# Recognizing a helical face of YnfB

A tryptophan, flanked by acidic residues, sits midway along a helical face of YnfB, a UPF0482 protein from Escherichia coli. This face was the target of a 66-residue minibinder.

Target sequence: ETNKLVIESGDSAQSRQRAAMEKEQWNDTRNLRQKVNKRTEKEWDKADAAFDNRDKCEQSANINAYWEPNTLRCLDRRTGRVIIP

Starting binder: SDDEEERDLQRILDRFFDRYRRAKRNGDADRVRFRRQFFEKILEDYGGNEDLRELARSYYARALAQ

A model of the two together, with the target as the first chain:
Amino acid sequence: ETNKLVIESGDSAQSRQRAAMEKEQWNDTRNLRQKVNKRTEKEWDKADAAFDNRDKCEQSANINAYWEPNTLRCLDRRTGRVIIP
Amino acid sequence: SDDEEERDLQRILDRFFDRYRRAKRNGDADRVRFRRQFFEKILEDYGGNEDLRELARSYYARALAQ
């Protein structure tokens, strides 16, 4: 039912060293990983806020306001310039 | 530290899960799809640490169950 991968087992010392190097690399990259995660959180928050901006633009009383989804901007239909709804 | 990293991931996951749940309740399919992609990205990023991956996987499973 499962295909067993046959791993050459004649060098368990190399396998243990590889595992130790991978653990060390994970631990050594913690600070970088935390910085990347914080930046990722900010980028996701920014992209997610576009949906709120879409709602504000579409609910605006300004009949010339329209949401441009490729650039995630609220634009004036007559001038093509960015507006704050 | 490992404890600090886990608490930080939990905070992030809680924030995005709350947003996912709101989008699901409001029926905003585009937001649901976008916010689900966040969990998939986190699972990918933490695939090298079993404890942190299981934390992220539990949030993803909860999101799919909504």
């Amino acid at each position: 039912e499962t295909n067993k991968l046959v791993i050459e087992s004649g060098d368990s010392a190399q396998s243990r060293q590889r595992a130790a190097m991978e653990k060390e690399q994970w631990n050594d990259t913690r600070n970088l990983r935390q910085k990347v995660n914080k930046r990722t959180e900010k980028e996701w928050d920014k992209a997610d806020a576009a949906f709120d901006n879409r709602d504000k633009c579409e609910q605006s009383a300004n009949i010339n306001a329209y949401w441009e989804p490729n650039t995630l901007r609220c634009l004036d239909r007559r001038t093509g310039r960015v507006i704050i709804p | 530290s490992d404890d600090e990293e886990e608490r930080d991931l939990q905070r992030i996951l809680d924030r995005f899960f709350d947003r996912y749940r709101r989008a699901k309740r409001n029926g905003d399919a585009d937001r649901v799809r976008f916010r689900r992609q966040f969990f998939e990205k986190i699972l990918e990023d933490y695939g090298g640490n079993e404890d942190l991956r299981e934390l992220a996987r539990s949030y993803y499973a909860r999101a799919l169950a909504q």

All structures and effects described here were predicted by computer, not measured. Each round altered the best design so far, called the parent, and was judged against it.

## The Trp26 end

Round 1 changed binder Tyr46 to His and Asn49 to Leu. Both had rested against target Trp26, and Tyr46 also hydrogen-bonded to target Asn37. Predicted binding hardly moved, and the parent stayed. His46 kept the hydrogen bond and Leu49 touched Trp26; new contacts from the binder's N-terminus may have offset the lost tyrosine packing.

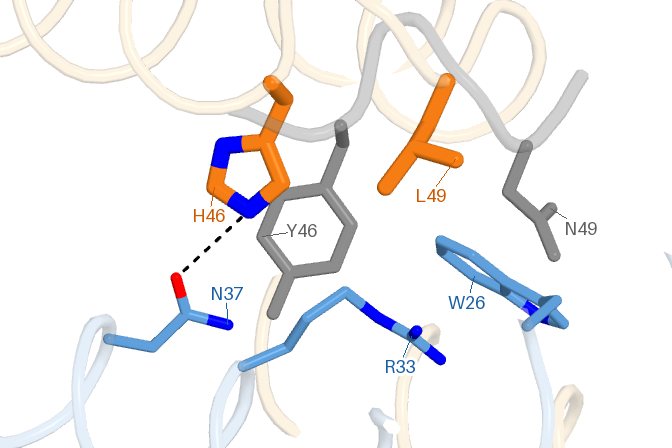
Tyr46 to His and Asn49 to Leu, with old side chains in gray, new ones in orange, and target Trp26, Arg33 and Asn37 in blue. Throughout, dashed lines are the polar contacts of just the one model drawn; the discussion ignores those that don't recur across predictions.

## Trp44 and its acidic border

In round 2, binder Arg15, which formed salt bridges from the first helix to target Glu41 and Asp45, became His. The variant drew level in the prediction and was not kept. Histidine could not be placed reliably, leaving the tie unexplained.

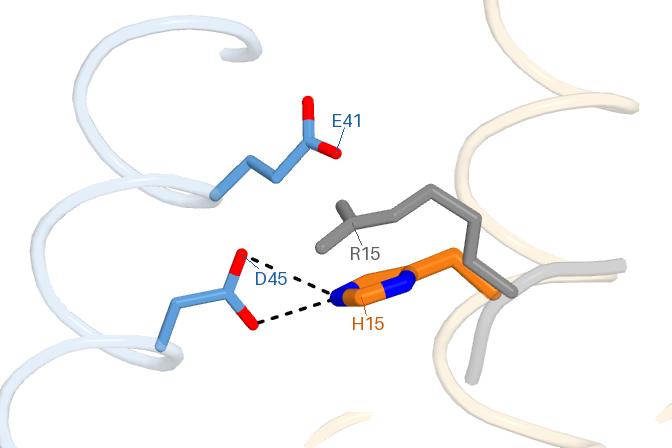
Arg15 to His, beside target Glu41 and Asp45.

Round 3 paired binder Arg15 to His with Phe38 to Trp, enlarging a second-helix ring that lay against target Trp44. By the model, this design was probably less likely to bind, and it was dropped. Since His15 alone had been neutral, suspicion fell on the bulkier ring, although neither side chain's position was certain.

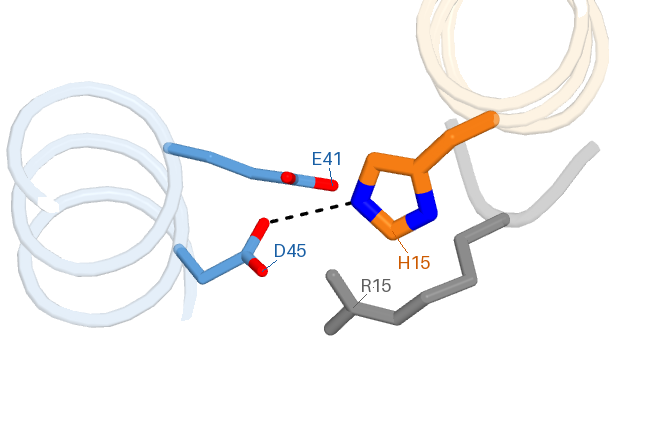
Arg15 to His in the double substitution, with target Glu41 and Asp45.

Round 4 changed binder Ile12 to Phe and Phe34 to Tyr. Ile12 had touched target Glu41, while Phe34 lay across target Trp44, Ala47, Asp48 and Phe51. The pair came out behind in the prediction and was discarded. Added bulk may have disturbed the fit, but the geometry was too uncertain to tell.

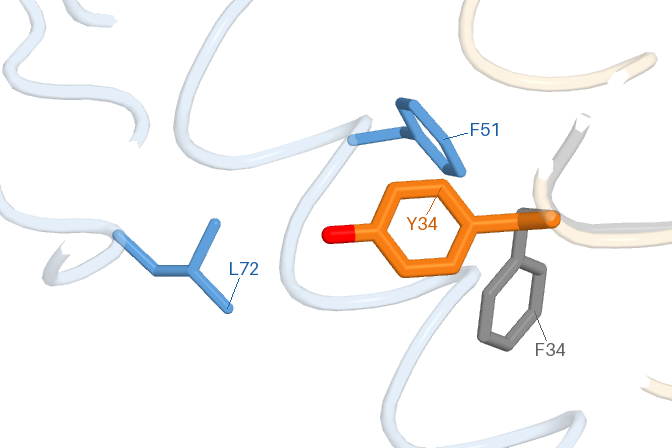
Phe34 to Tyr, with the old binder laid onto the new pose and target Phe51 and Leu72 drawn.

Round 5 made three binder substitutions: Arg11 to Gly, Gln37 to Arg and Phe38 to Ser. Arg11 had paired with target Glu41, and the other two had leaned on target Trp44. Together they were predicted to weaken binding, so the parent stood. No dependable contacts emerged; glycine's poor helix formation and the missing aromatic ring were both plausible causes.

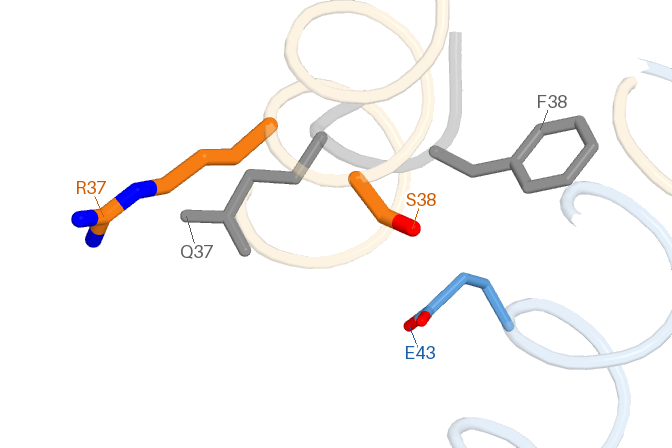
Phe38 to Ser and Gln37 to Arg, with the old binder overlaid on the new pose and target Glu43 drawn.

In round 6, Lys41 of the binder's second helix, which only grazed target Trp44, became Phe. This design came out ahead in the prediction and became the parent. The ring settled against target Thr40 and Trp44, probably burying surface that the flexible, charged lysine had left exposed.

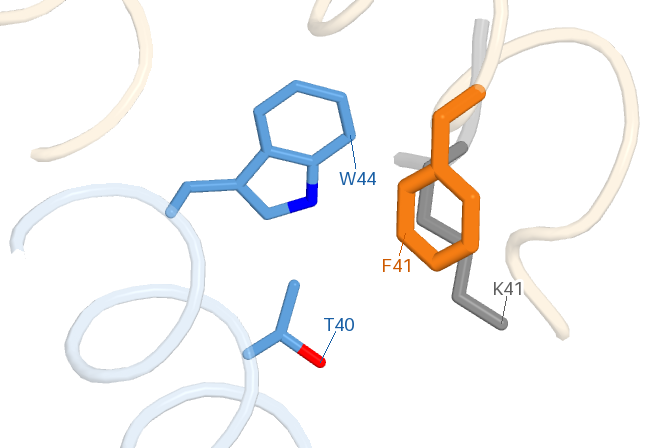
Lys41 to Phe, with target Thr40 and Trp44.

Round 7 changed binder Phe16, which contacted target Glu41 and Trp44, to Arg. Modelled binding was about the same, and Phe16 remained. The arginine left Trp44 and paired with target Glu41 and Asp45, but binder Arg11, Arg15 and Arg19 each lost a salt bridge to those acids. Charge pairing seemed merely redistributed.

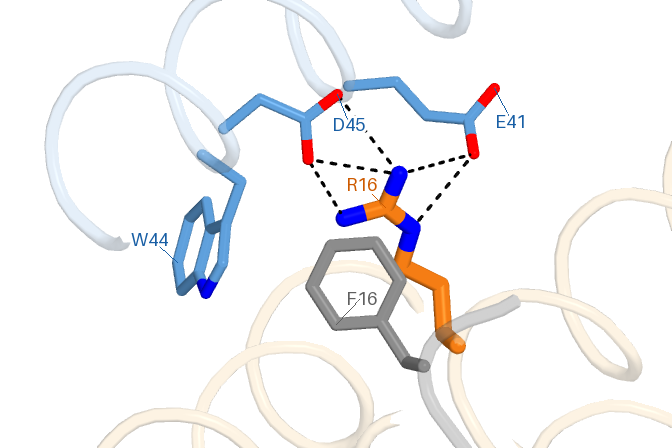
Phe16 to Arg, with target Glu41, Trp44 and Asp45.

Round 8 changed the same Phe16 to Leu, along with binder Arg35, a salt-bridge partner of target Asp48, to Tyr. The model rated the result more likely to bind, and both substitutions were carried forward. Leu16 and Tyr35 each met target Trp44, and the tyrosine hydrogen-bonded to Asp48. A ring bearing a hydroxyl plausibly suited this mixed aromatic and acidic surface, though neither substitution was tested alone.

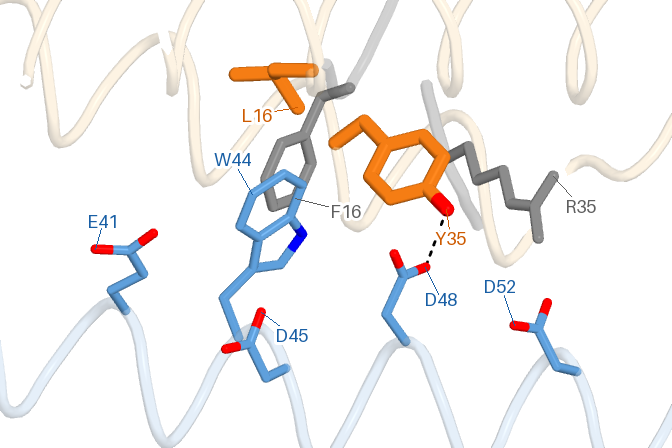
Phe16 to Leu and Arg35 to Tyr, with target Glu41, Trp44, Asp45, Asp48 and Asp52.

## From Trp44 toward Phe51 and the aspartates

Round 9 changed binder Arg31 to Tyr and Tyr35 to Ile. Arg31 had lain on target Phe51 and bridged to Asp48, Asp52 and Asp55, while Tyr35 spanned Trp44 and Asp48. Predicted binding weakened, and neither substitution was kept. Tyr31 retained Phe51 and hydrogen-bonded to Asp48 but could form no salt bridges, and Ile35 scarcely reached Trp44. Either loss could have mattered.

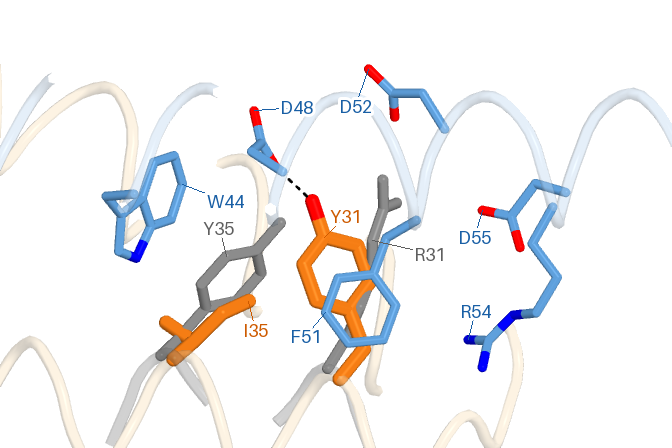
Arg31 to Tyr and Tyr35 to Ile, with target Trp44, Asp48, Phe51, Asp52, Arg54 and Asp55.

In round 10, binder Arg15, by then touching target Trp44 and paired with target Asp45, became Asn. The variant fell behind in the prediction and was set aside. Asparagine found no lasting contact, and binder Leu16 slipped off Trp44. Since histidine had been tolerated in an earlier parent, lost reach or changed surroundings may have mattered more than charge alone.

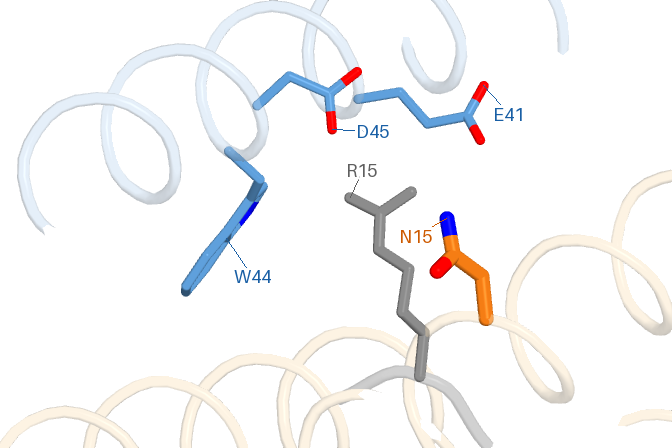
Arg15 to Asn, with target Glu41, Trp44 and Asp45.

Round 11 tested binder Phe34 to Tyr alone, where the ring covered target Trp44, Ala47 and Phe51. The model saw little difference, so Phe34 stayed. Tyrosine covered the same three residues. This hinted that binder Phe12 had been the liability in round 4, although the parents differed.

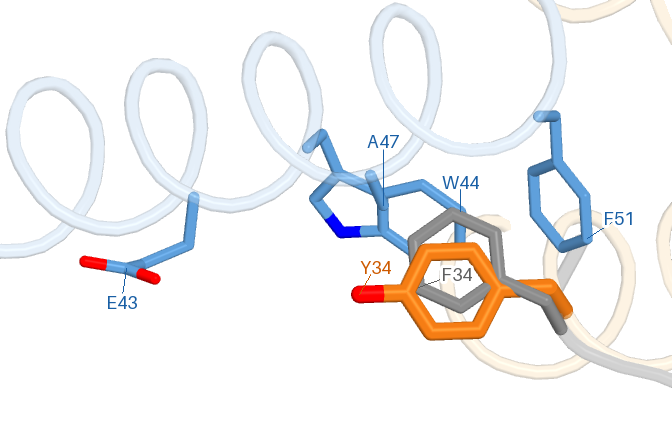
Phe34 to Tyr, with target Glu43, Trp44, Ala47 and Phe51.

## The surface around Val36 and Asn37

Round 12 changed binder Asp45 to Leu and Asn49 to Ser. The aspartate had touched target Arg33 and hydrogen-bonded to Asn37, while Asn49, in a loop, met target Trp26. The design came out slightly behind in the prediction and was not adopted. Ser49 still met Trp26, and Leu45 lay against target Arg33 and Val36 without the hydrogen bond, a possible cost.

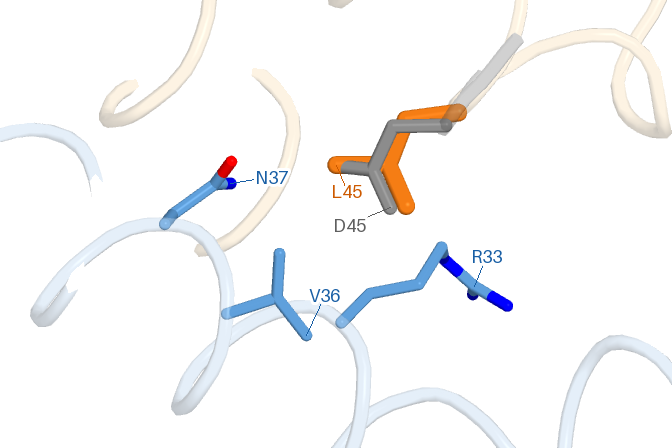
Binder Asp45 to Leu, with target Arg33, Val36 and Asn37.

Round 13 isolated binder Asp45 to Leu, again replacing the partner of target Arg33 and Asn37. This too was predicted to weaken binding slightly, leaving the parent in place. Leucine made the same contacts as in round 12, suggesting that its packing did not quite repay the lost polar contacts and that Ser49 had mattered little.

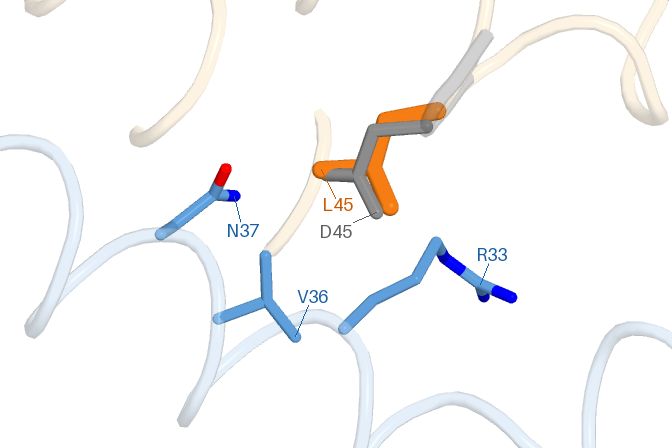
Binder Asp45 to Leu alone, beside target Arg33, Val36 and Asn37.

Round 14 combined binder Asp45 to Leu with Ile12 to Leu and Phe38 to Gln. Ile12 had touched only target Glu41, and Phe38 had rested on target Thr40 and Trp44. The trio was predicted to strengthen binding and was kept. Leu12 spanned target Asn37, Glu41 and Trp44, Gln38 both touched and hydrogen-bonded to Trp44, and Leu45 again met Arg33 and Val36. Because Leu45 alone had been slightly unfavorable, the gain presumably required one or both of its companions.

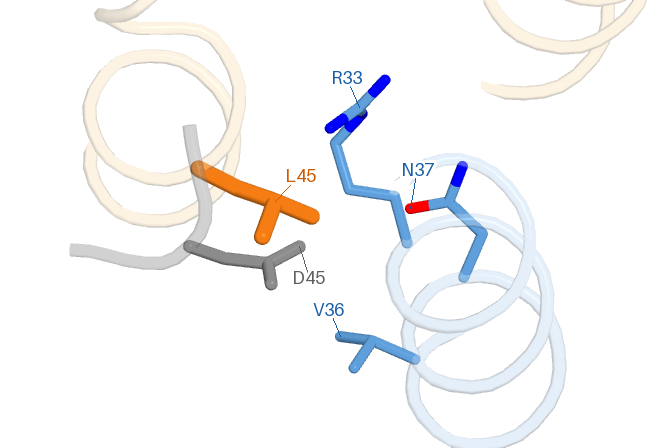
Binder Asp45 to Leu in the triple substitution, with target Arg33, Val36 and Asn37.

## The whole interface

The round 14 design was the best overall, carrying Ile12 to Leu, Phe16 to Leu, Arg35 to Tyr, Phe38 to Gln, Lys41 to Phe and Asp45 to Leu. It came out far ahead of the start in the prediction, with an interface modelled at moderate confidence.

Final binder: SDDEEERDLQRLLDRLFDRYRRAKRNGDADRVRFYRQQFEFILELYGGNEDLRELARSYYARALAQ

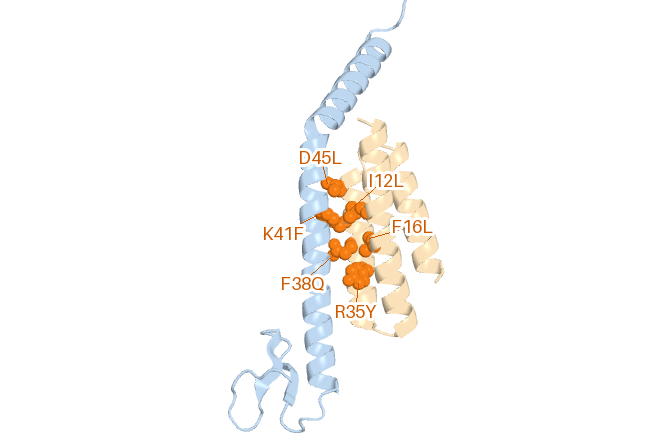
The final complex, with the target in pale blue, the binder in pale orange and side chains that differ from the start as orange spheres.

The predictions favored surrounding target Trp44 from both binder helices, using aliphatic side chains at 12, 16 and 42, an aromatic ring at 34, and residues able to pack and hydrogen-bond at 35 and 38. They also favored Phe at binder position 41, which finally rested on target Val36, as did Leu45, a residue accepted only in combination.

Around this core, the preferred design kept binder Arg15, Arg19 and Arg31 facing the target's acids, binder acids facing target Arg30, Arg33 and Arg54, and binder Tyr46 against target Trp26. An extra arginine at 16 brought no predicted gain. The model disfavored Asn at 15 and, on the weaker evidence of combined substitutions, Phe at 12, Trp or Ser at 38, and the joint loss of Arg31 and Tyr35.